Designing a small binder for the endoribonuclease YbeY

A tryptophan sits on a helix of YbeY, an endoribonuclease from an Acidobacteriaceae bacterium, and its broad ring joins nearby phenylalanines and leucines to form an oily patch bordered by polar side chains. Here a 70-residue minibinder is modified against that site, round by round, with each variant compared to the parent sequence, the best design so far. All the structures and binding outcomes come from computation, and none has been measured.

The target sequence: MLSDGSSTVVLFGALPAELKLSRSDKRTLQHFAQSLCAQVAANRPFTCLLAGDRELRRWNLAFLGHDYATDVLSFPGNPRDDQLGEIAISIQRAQAQAAEHGHALLDEIRILMLHGLLHLTGLDHERDLGEMARAENQWRRAFNLPRTLIARAGVRA

The starting binder: MLKLSKRQYRIIRATILFSMPKEGDTVILIDEDGNTYRLVAEKNGIVEVYPNGDIKLYIEMKNEKRTPYQ

Predicted complex (target, then binder):
């Protein structure tokens, strides 16, 4: 029985009409987040906010000093907290990346959410021996997700 | 002291983190079921308000440094 999976939350900022997701799409993402919580995070909940480039650029600058819109940011929680942390994703970046790779927008958002969650579990591709990349590939196969072809900006692949 | 549901707490924490609001700003978040959360930033905290403006709850924030991963 999933004890805390129902408390994992996907939130949507106020988005321009061209970036709005349908109610069905929002439910798909919430269902995926709960699957990640149960299968990847050992039932430790997390929060994911979907927003745009303006917000992700602002946060990337404020927290990392990088003045560009990134696709995903992961904010690990305090170990004493009852959740792993928070993830922010730019729908605009996801849209552009999905178009470049020839796969669906929702698949790209799901890939970014998985990537961000793996950081919340303690993996860090800048300091490991490929551990995060292997985990990412394993989970993408398990969830039937396409390959990610783009190296992340400011992060060594 | 108010007792928050785990869901309310997570929404408020996300609002604080992501909105980086200035005092007086209102932030609106919408979940996957269409539930709307109205949050107002104050100097040392954030509040959720009823639609009529009455205060529903208050969370005092401490200034903590956050370093995210990309």
């Amino acid at each position: 029985m999933l004890s805390d999976g129902s408390s994992t939350v996907v939130l949507f900022g106020a988005l321009p009409a061209e970036l709005k997701l349908s109610r069905s799409d929002k439910r798909t993402l919430q269902h995926f987040a709960q699957s990640l919580c149960a299968q990847v995070a050992a039932n430790r909940p997390f929060t994911c906010l979907l927003a745009g480039d303006r917000e992700l650029r602002r946060w990337n600058l404020a927290f990392l000093g990088h003045d560009y819109a990134t696709d995903v940011l992961s904010f690990p929680g305090n170990p004493r907290d009852d959740q792993l942390g928070e993830i922010a994703i730019s729908i605009q970046r996801a849209q552009a990346q999905a178009a470049e790779h020839g796969h669906a927008l929702l698949d790209e958002i799901r890939i970014l959410m998985l990537h961000g969650l793996l950081h919340l579990t303690g993996l860090d591709h800048e300091r490991d021996l490929g551990e995060m990349a292997r985990a990412e590939n394993q989970w993408r196969r398990a969830f039937n997700l396409p390959r990610t072809l783009i190296a992340r900006a400011g992060v060594r692949a | 002291m108010l007792k928050l549901s785990k869901r309310q707490y997570r929404i408020i924490r996300a609002t604080i983190l992501f909105s980086m609001p200035k005092e007086g700003d209102t932030v609106i978040l919408i979940d996957e079921d269409g539930n709307t959360y109205r949050l107002v930033a104050e100097k040392n905290g954030i509040v959720e308000v009823y639609p009529n403006g009455d205060i529903k709850l208050y969370i005092e924030m401490k200034n903590e440094k956050r370093t995210p991963y990309q």

In the starting model, the binder's first helix lays Phe18 against the target's Leu49, Trp59 and Phe75. The binder's tail also reaches the site, with Pro68 on hydrophobic side chains and Tyr69 pairing its backbone with the target's Ser74.

The first round puts lysine in place of Ala14, in the binder's first helix, and the modelled interaction gets weaker. Alanine only grazes the target's Leu11 and Thr47. The variant has no reliable pose, so it is only an inference that a long, charged side chain fits poorly there.

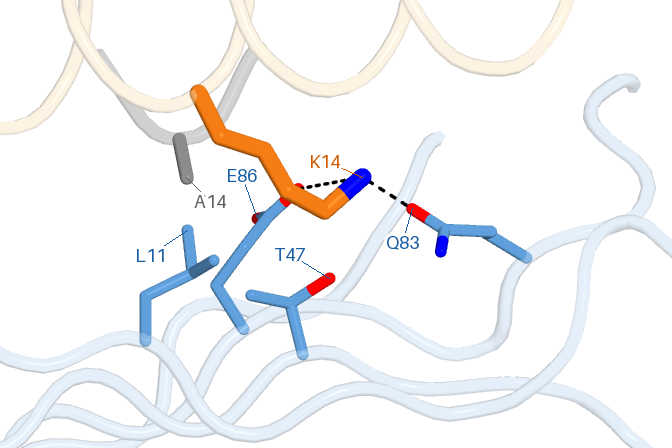
Lysine in place of Ala14 near the target's Leu11, Thr47, Gln83 and Glu86, with the old side chain gray, the new one orange and target residues blue. Here and below, any dashes link polar atoms that lie close in one sampled model; the discussion ignores those that don't recur across predictions.

Lysine in place of Arg10, a turn earlier in the helix, is predicted to be tolerated. Arginine forms a salt bridge with the target's Asp82, hydrogen bonds to Ser7 and Gln83, and rests against Ser7, Pro45 and Gln83. Lysine keeps the packing and the bond to Gln83 but loses the salt bridge, which suggests that this charge pair adds little. The parent sequence stays.

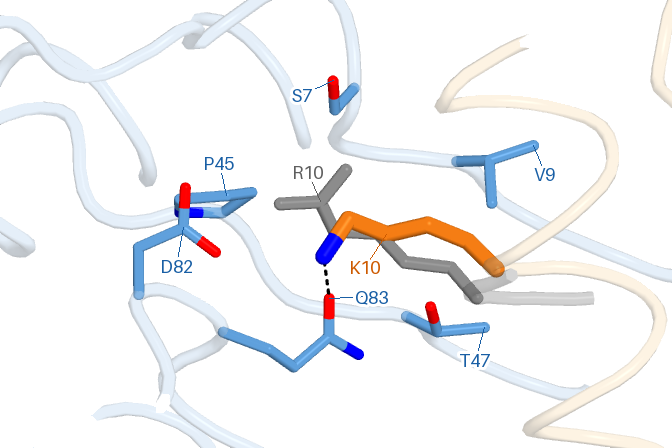
Lysine in place of Arg10, with the target's Ser7, Pro45, Asp82 and Gln83.

With alanine in place of Ile30, in the binder's first strand, predicted binding is about the same, and the substitution is not kept. Ile30 bonds to the target's Phe12 backbone to backbone, which needs no particular side chain. The variant's pose is too uncertain to say whether that bond survives.

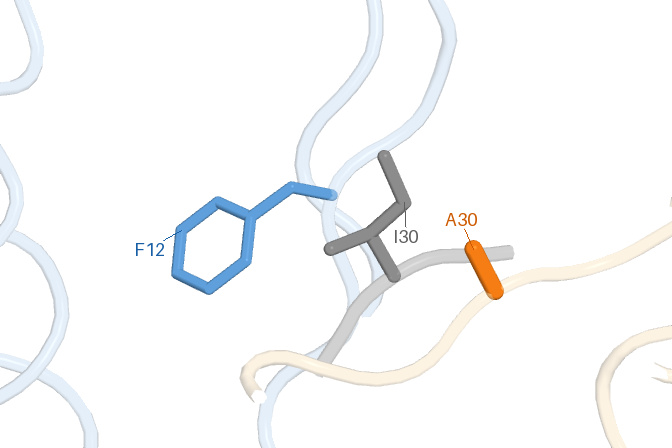
Alanine in place of Ile30, beside the target's Phe12.

The next round combines leucine in place of Met20 with isoleucine in place of Leu29, and is predicted to destabilize the complex. Met20, in the loop after the helix, lies across the target's Arg58, Trp59, Ala62 and Phe63, while Leu29, in the first strand, only brushes Leu11, Phe12 and Leu49. No dependable pose emerges, and this round cannot separate the two changes.

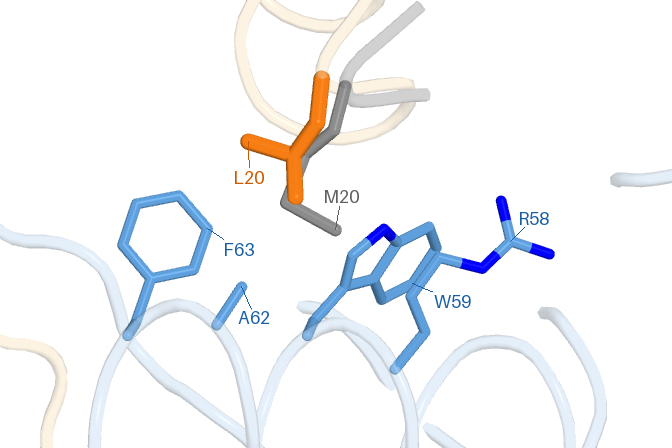
Leucine in place of Met20, with the target's Arg58, Trp59, Ala62 and Phe63.

Glutamine in place of Arg10 leaves the modelled interaction essentially unchanged. The neutral side chain gives up arginine's salt bridge and hydrogen bonds and simply leans on the target's Val9 and Gln83. Positive charge seems dispensable at this helix position, but with nothing gained, arginine stays for the next round.

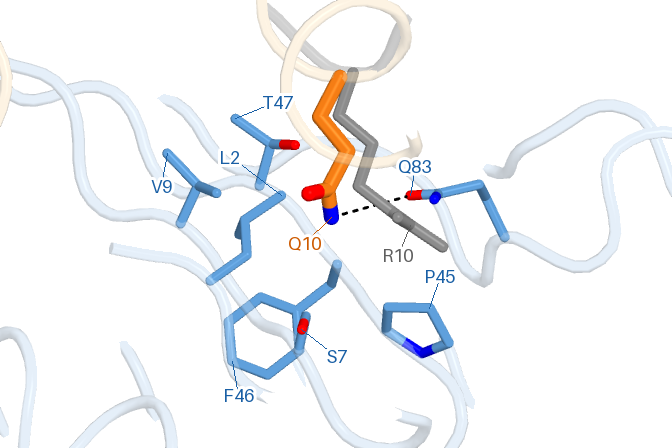
Glutamine in place of Arg10, near the target's Ser7, Val9, Pro45 and Gln83.

Glutamate in place of Leu17, further along the helix, is predicted to be tolerated, though it is not adopted. Leucine packs against the target's Phe63, Phe75 and Glu86, whereas glutamate scarcely reaches Phe63. A negative charge would seem ill suited to aromatic rings and another acid, so the contacts do not explain the lack of a penalty.

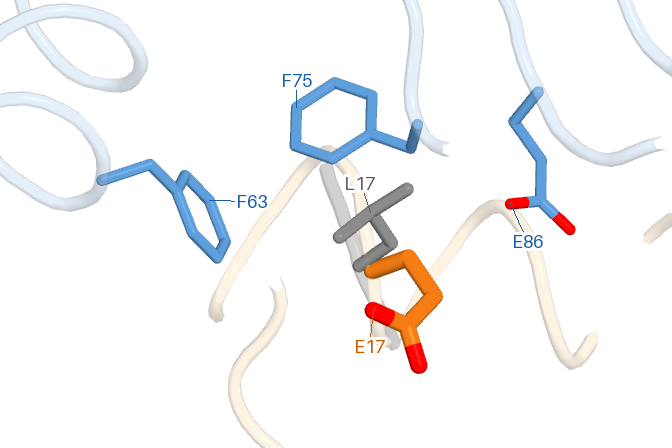
Glutamate in place of Leu17, with the target's Phe63, Phe75 and Glu86.

Asparagine in place of Glu32, together with lysine in place of Arg66, is expected to reduce affinity. Glu32, in a loop after the first strand, touches the target's Lys26 and hydrogen bonds to Gln30. Arg66, in the tail, lies on Phe63 and Phe75, bonds to the backbone of Phe75 and Pro76, and forms a salt bridge with Glu86. Lysine would struggle to match that network, but the pose is unreliable and either substitution could be responsible.

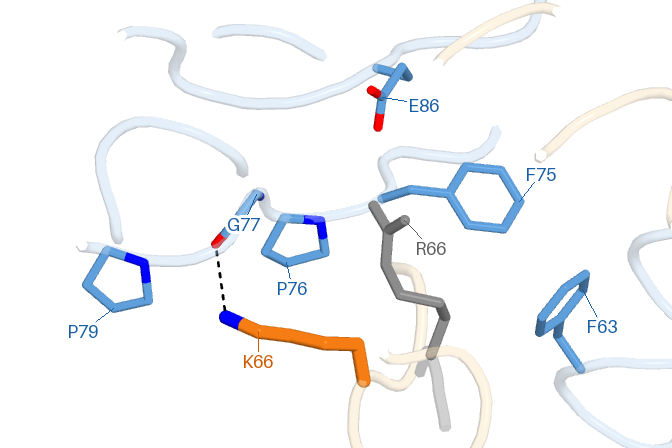
Lysine in place of Arg66, with the target's Phe63, Phe75, Pro76 and Glu86.

A variant with tyrosine in place of Leu29 and threonine in place of Ile30 is predicted to bind more tightly, and becomes the parent sequence. Neither new strand residue holds a steady contact with the target, so the backbone bond to Phe12 is gone. The binder's Glu32 also leaves the target's Gln30, while its Ile11 picks up Val9. The pair may alter how the binder sits, but the contacts do not clearly account for the gain or assign it to either change.

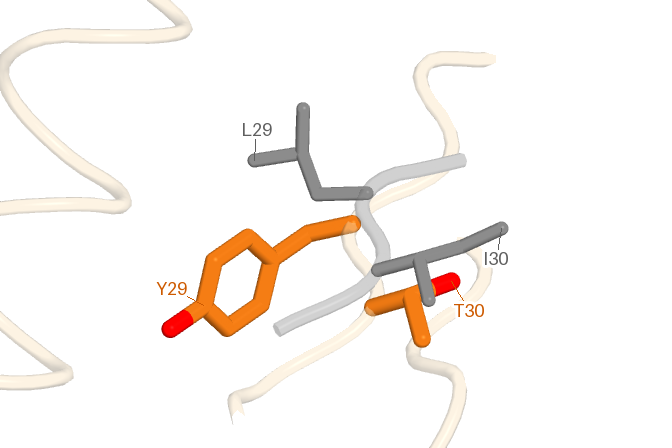
Tyrosine in place of Leu29 and threonine in place of Ile30, with the old binder laid onto the new pose and no target residue close enough to draw.

Phenylalanine in place of Arg10 is predicted to be advantageous and is carried forward. The salt bridge to the target's Asp82 and the hydrogen bond to Ser7 give way to a ring packed against Ser7, Pro45, Asp82 and Gln83, and the binder's Arg7 gains a bond to the backbone of the target's Ser6. Since lysine and glutamine made little difference, this spot probably rewards a broad, flat surface more than a charge.

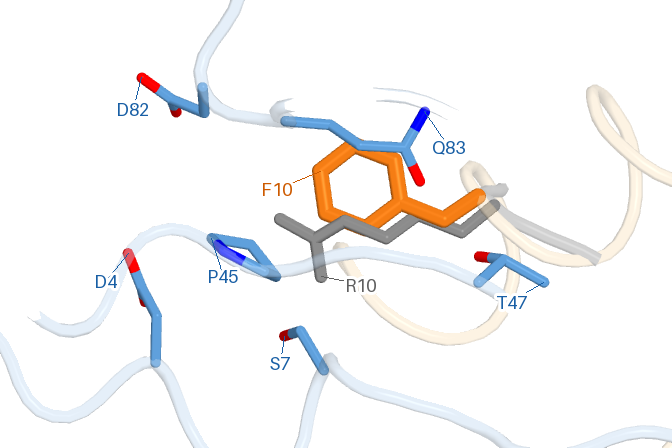
Phenylalanine in place of Arg10, among the target's Ser7, Pro45, Asp82 and Gln83.

With isoleucine in place of Thr26, the modelled interaction gets stronger, and the substitution joins the parent sequence. Neither side chain makes steady contact with the target from this position in the first strand. Isoleucine suits strands and might firm up the binder's own fold, but the interface offers no explanation.

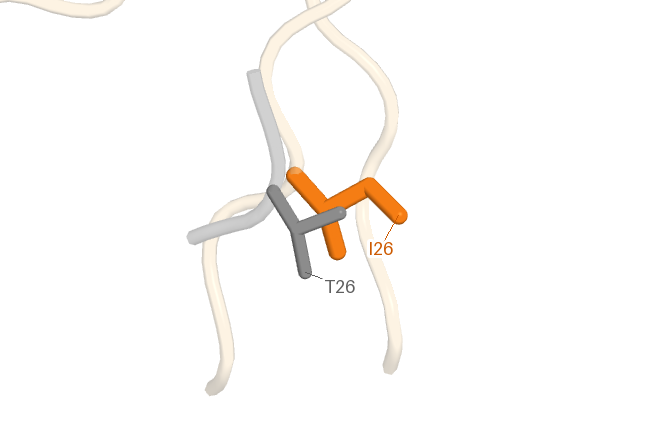
Isoleucine in place of Thr26, with no target residue close enough to draw.

Alanine in place of Glu32, paired with asparagine in place of Gln70, is predicted to be very damaging. Gln70, at the tip of the tail, hydrogen bonds to the target's Asn60, His66, Tyr68 and Thr70 and rests on Leu64. The shorter asparagine retains only the backbone bond to His119. Meanwhile Ala32 settles against the target's Lys26, Arg27 and Gln30, where glutamate had no lasting contact in this parent. Either change could be costly.

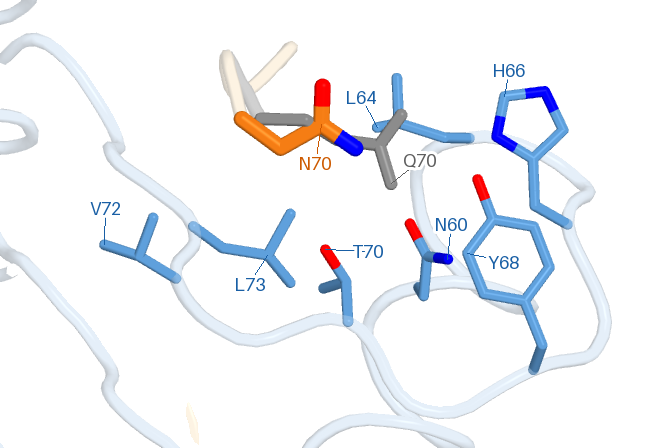
Asparagine in place of Gln70, with the target's Asn60, Leu64, His66, Tyr68 and Thr70.

Lysine in place of Leu17, along with arginine in place of Gln70, is expected to reduce affinity sharply. Lys17 gains a salt bridge to the target's Glu86 but leaves Phe63. Arg70 still bonds to Tyr68 and Thr70, but no longer to Asn60 or His66. The binder's Arg66 also loses its hold on Phe75 and Pro76, perhaps because Lys17 crowds it near their shared partner Glu86. Neither substitution is tested alone.

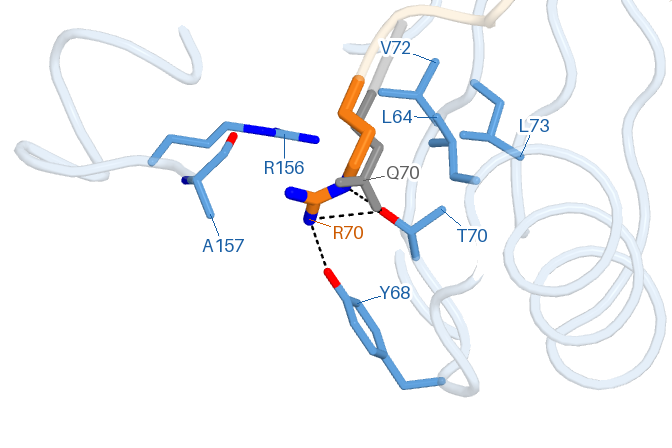
Arginine in place of Gln70, with the target's Leu64, Tyr68 and Thr70.

On its own, alanine in place of Glu32 is predicted to destabilize the complex severely. Ala32 again lies against the target's Lys26, Arg27 and Gln30, while the binder's Tyr29 meets Leu11, Gly13 and Leu49 and its Ile11 loses Val9. More contact is not necessarily better: removing an acid near these basic residues may allow a less favorable seating. Because this change suffices for a large loss, the earlier pairing says little about asparagine at position 70.

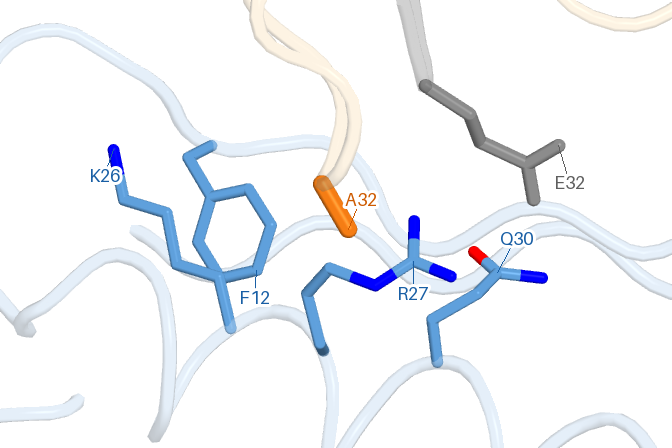
Alanine in place of Glu32 near the target's Lys26, Arg27 and Gln30, with the old binder laid onto the new pose.

The modelled interaction gets much weaker with alanine in place of Phe10 and glutamine in place of Arg13. Alanine barely reaches the target's Ser7 and Gln83 and leaves Pro45 altogether, while glutamine loses the salt bridge to Asp81. The helix gives up both packing and a charge pair, and their shares of the loss are unknown.

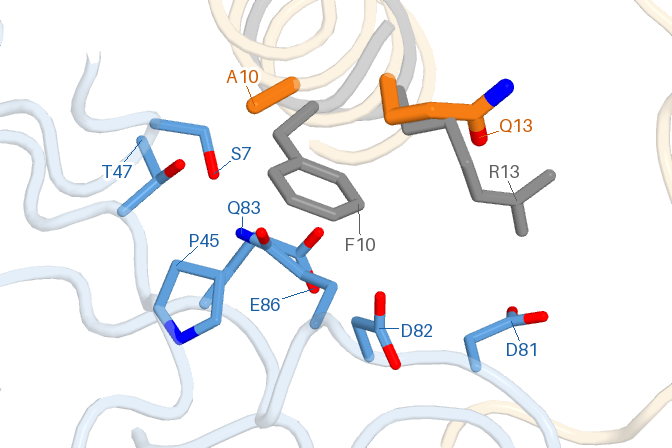
Alanine in place of Phe10 and glutamine in place of Arg13, with the target's Ser7, Pro45, Asp81 and Gln83.

A design with leucine in place of Met20 and alanine in place of Glu32 is predicted to bind far more weakly. Leu20 keeps the target's Phe63 but loses Arg58, Trp59 and Ala62, and Ala32 again sits by Lys26, Arg27 and Gln30. The alanine alone already carries a large penalty, so leucine's part is unclear from this round.

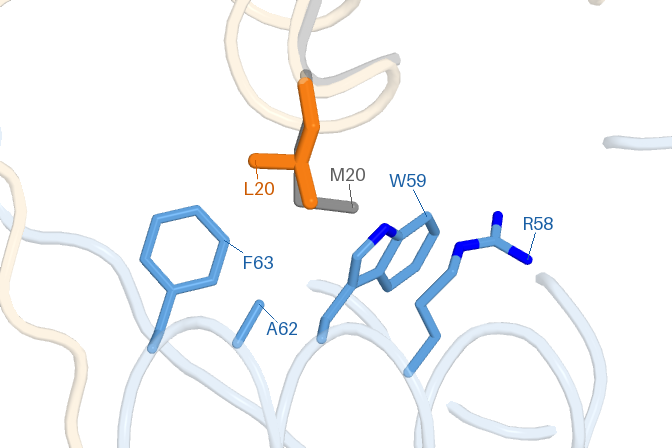
Leucine in place of Met20, shown with the target's Arg58, Trp59, Ala62 and Phe63.

Leucine in place of Met20, by itself, is expected to reduce affinity. It touches the same target residues as methionine, namely Arg58, Trp59, Ala62 and Phe63. The difference may lie in the fit, since a flexible, sulfur-bearing chain can mold to aromatic rings in a way that branched leucine cannot.

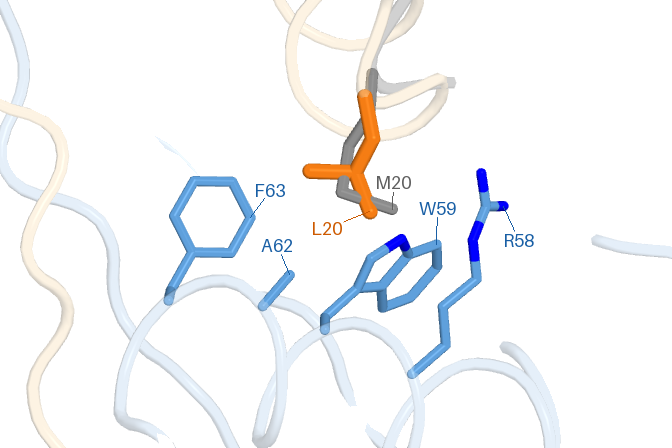
Leucine in place of Met20, against the target's Trp59 and Phe63 and the neighboring Arg58 and Ala62.

Alanine in place of Leu57, in the binder's fourth strand, is predicted to be damaging. Neither residue engages the target steadily, and the binder's Glu64 even gains a hydrogen bond to the target's Asn78. The contacts do not explain the loss, though a smaller side chain might loosen the binder's own packing.

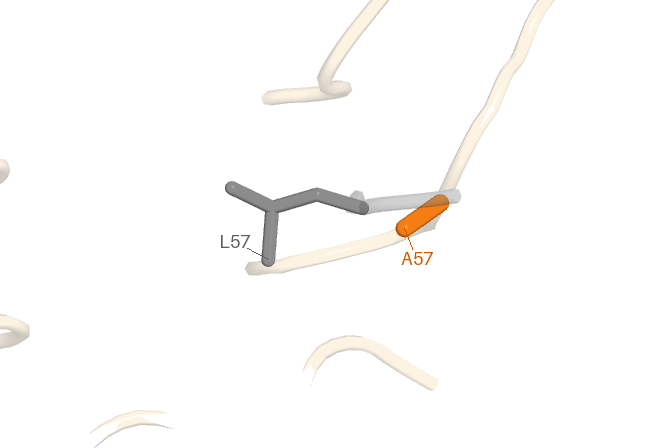
Alanine in place of Leu57, with no target residue close enough to draw.

With isoleucine in place of Thr67, in the tail, the modelled interaction gets weaker. Both side chains only skim the target's Leu64 and Pro76, so the added hydrophobic bulk finds no new packing, and the cause of the loss is not evident.

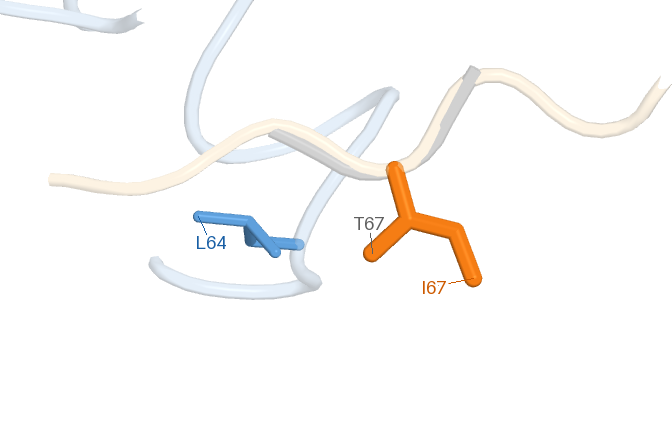
Isoleucine in place of Thr67, near the target's Leu64.

The best design overall carries phenylalanine in place of Arg10, isoleucine in place of Thr26, tyrosine in place of Leu29 and threonine in place of Ile30. It is predicted to bind much more tightly than the starting binder, and its interface is modelled with confidence.

Its sequence: MLKLSKRQYFIIRATILFSMPKEGDIVIYTDEDGNTYRLVAEKNGIVEVYPNGDIKLYIEMKNEKRTPYQ

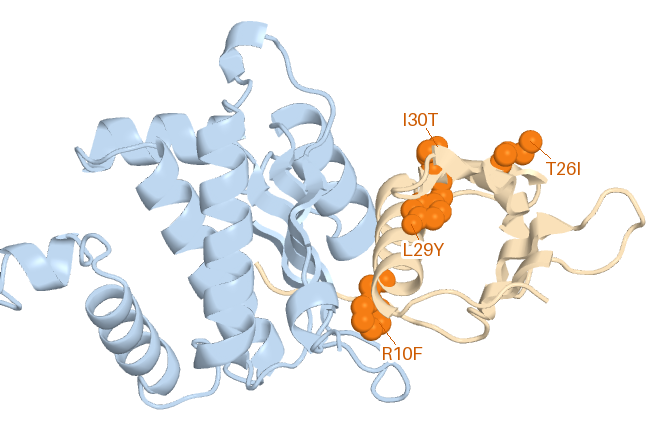
The whole final complex, with the target pale blue, the binder pale orange and the side chains that differ from the start as orange spheres.

The predictions favor a binder that covers the target's Trp59, Phe63 and Phe75 with hydrophobic side chains. Phe18 and Pro68 do much of this, and Tyr69 pairs with the target's Ser74, although these binder residues are never varied. Leu17 contributes packing but tolerates glutamate. Methionine is preferred to leucine at position 20, and an aromatic ring to the polar side chains tried at position 10, against the target's Pro45 and Gln83.

Around that core, the models place the binder's Arg13 by the target's Asp81, Arg66 by Glu86, and Gln70 among Asn60, His66, Tyr68 and Thr70. Keeping them is prudent, though each is changed only alongside another substitution. Off the steady contact surface, the predictions favor Ile26, Tyr29 with Thr30, Leu57 and especially Glu32. They argue against lysine at position 14, isoleucine at 67 and, most strongly among the single substitutions, alanine at 32.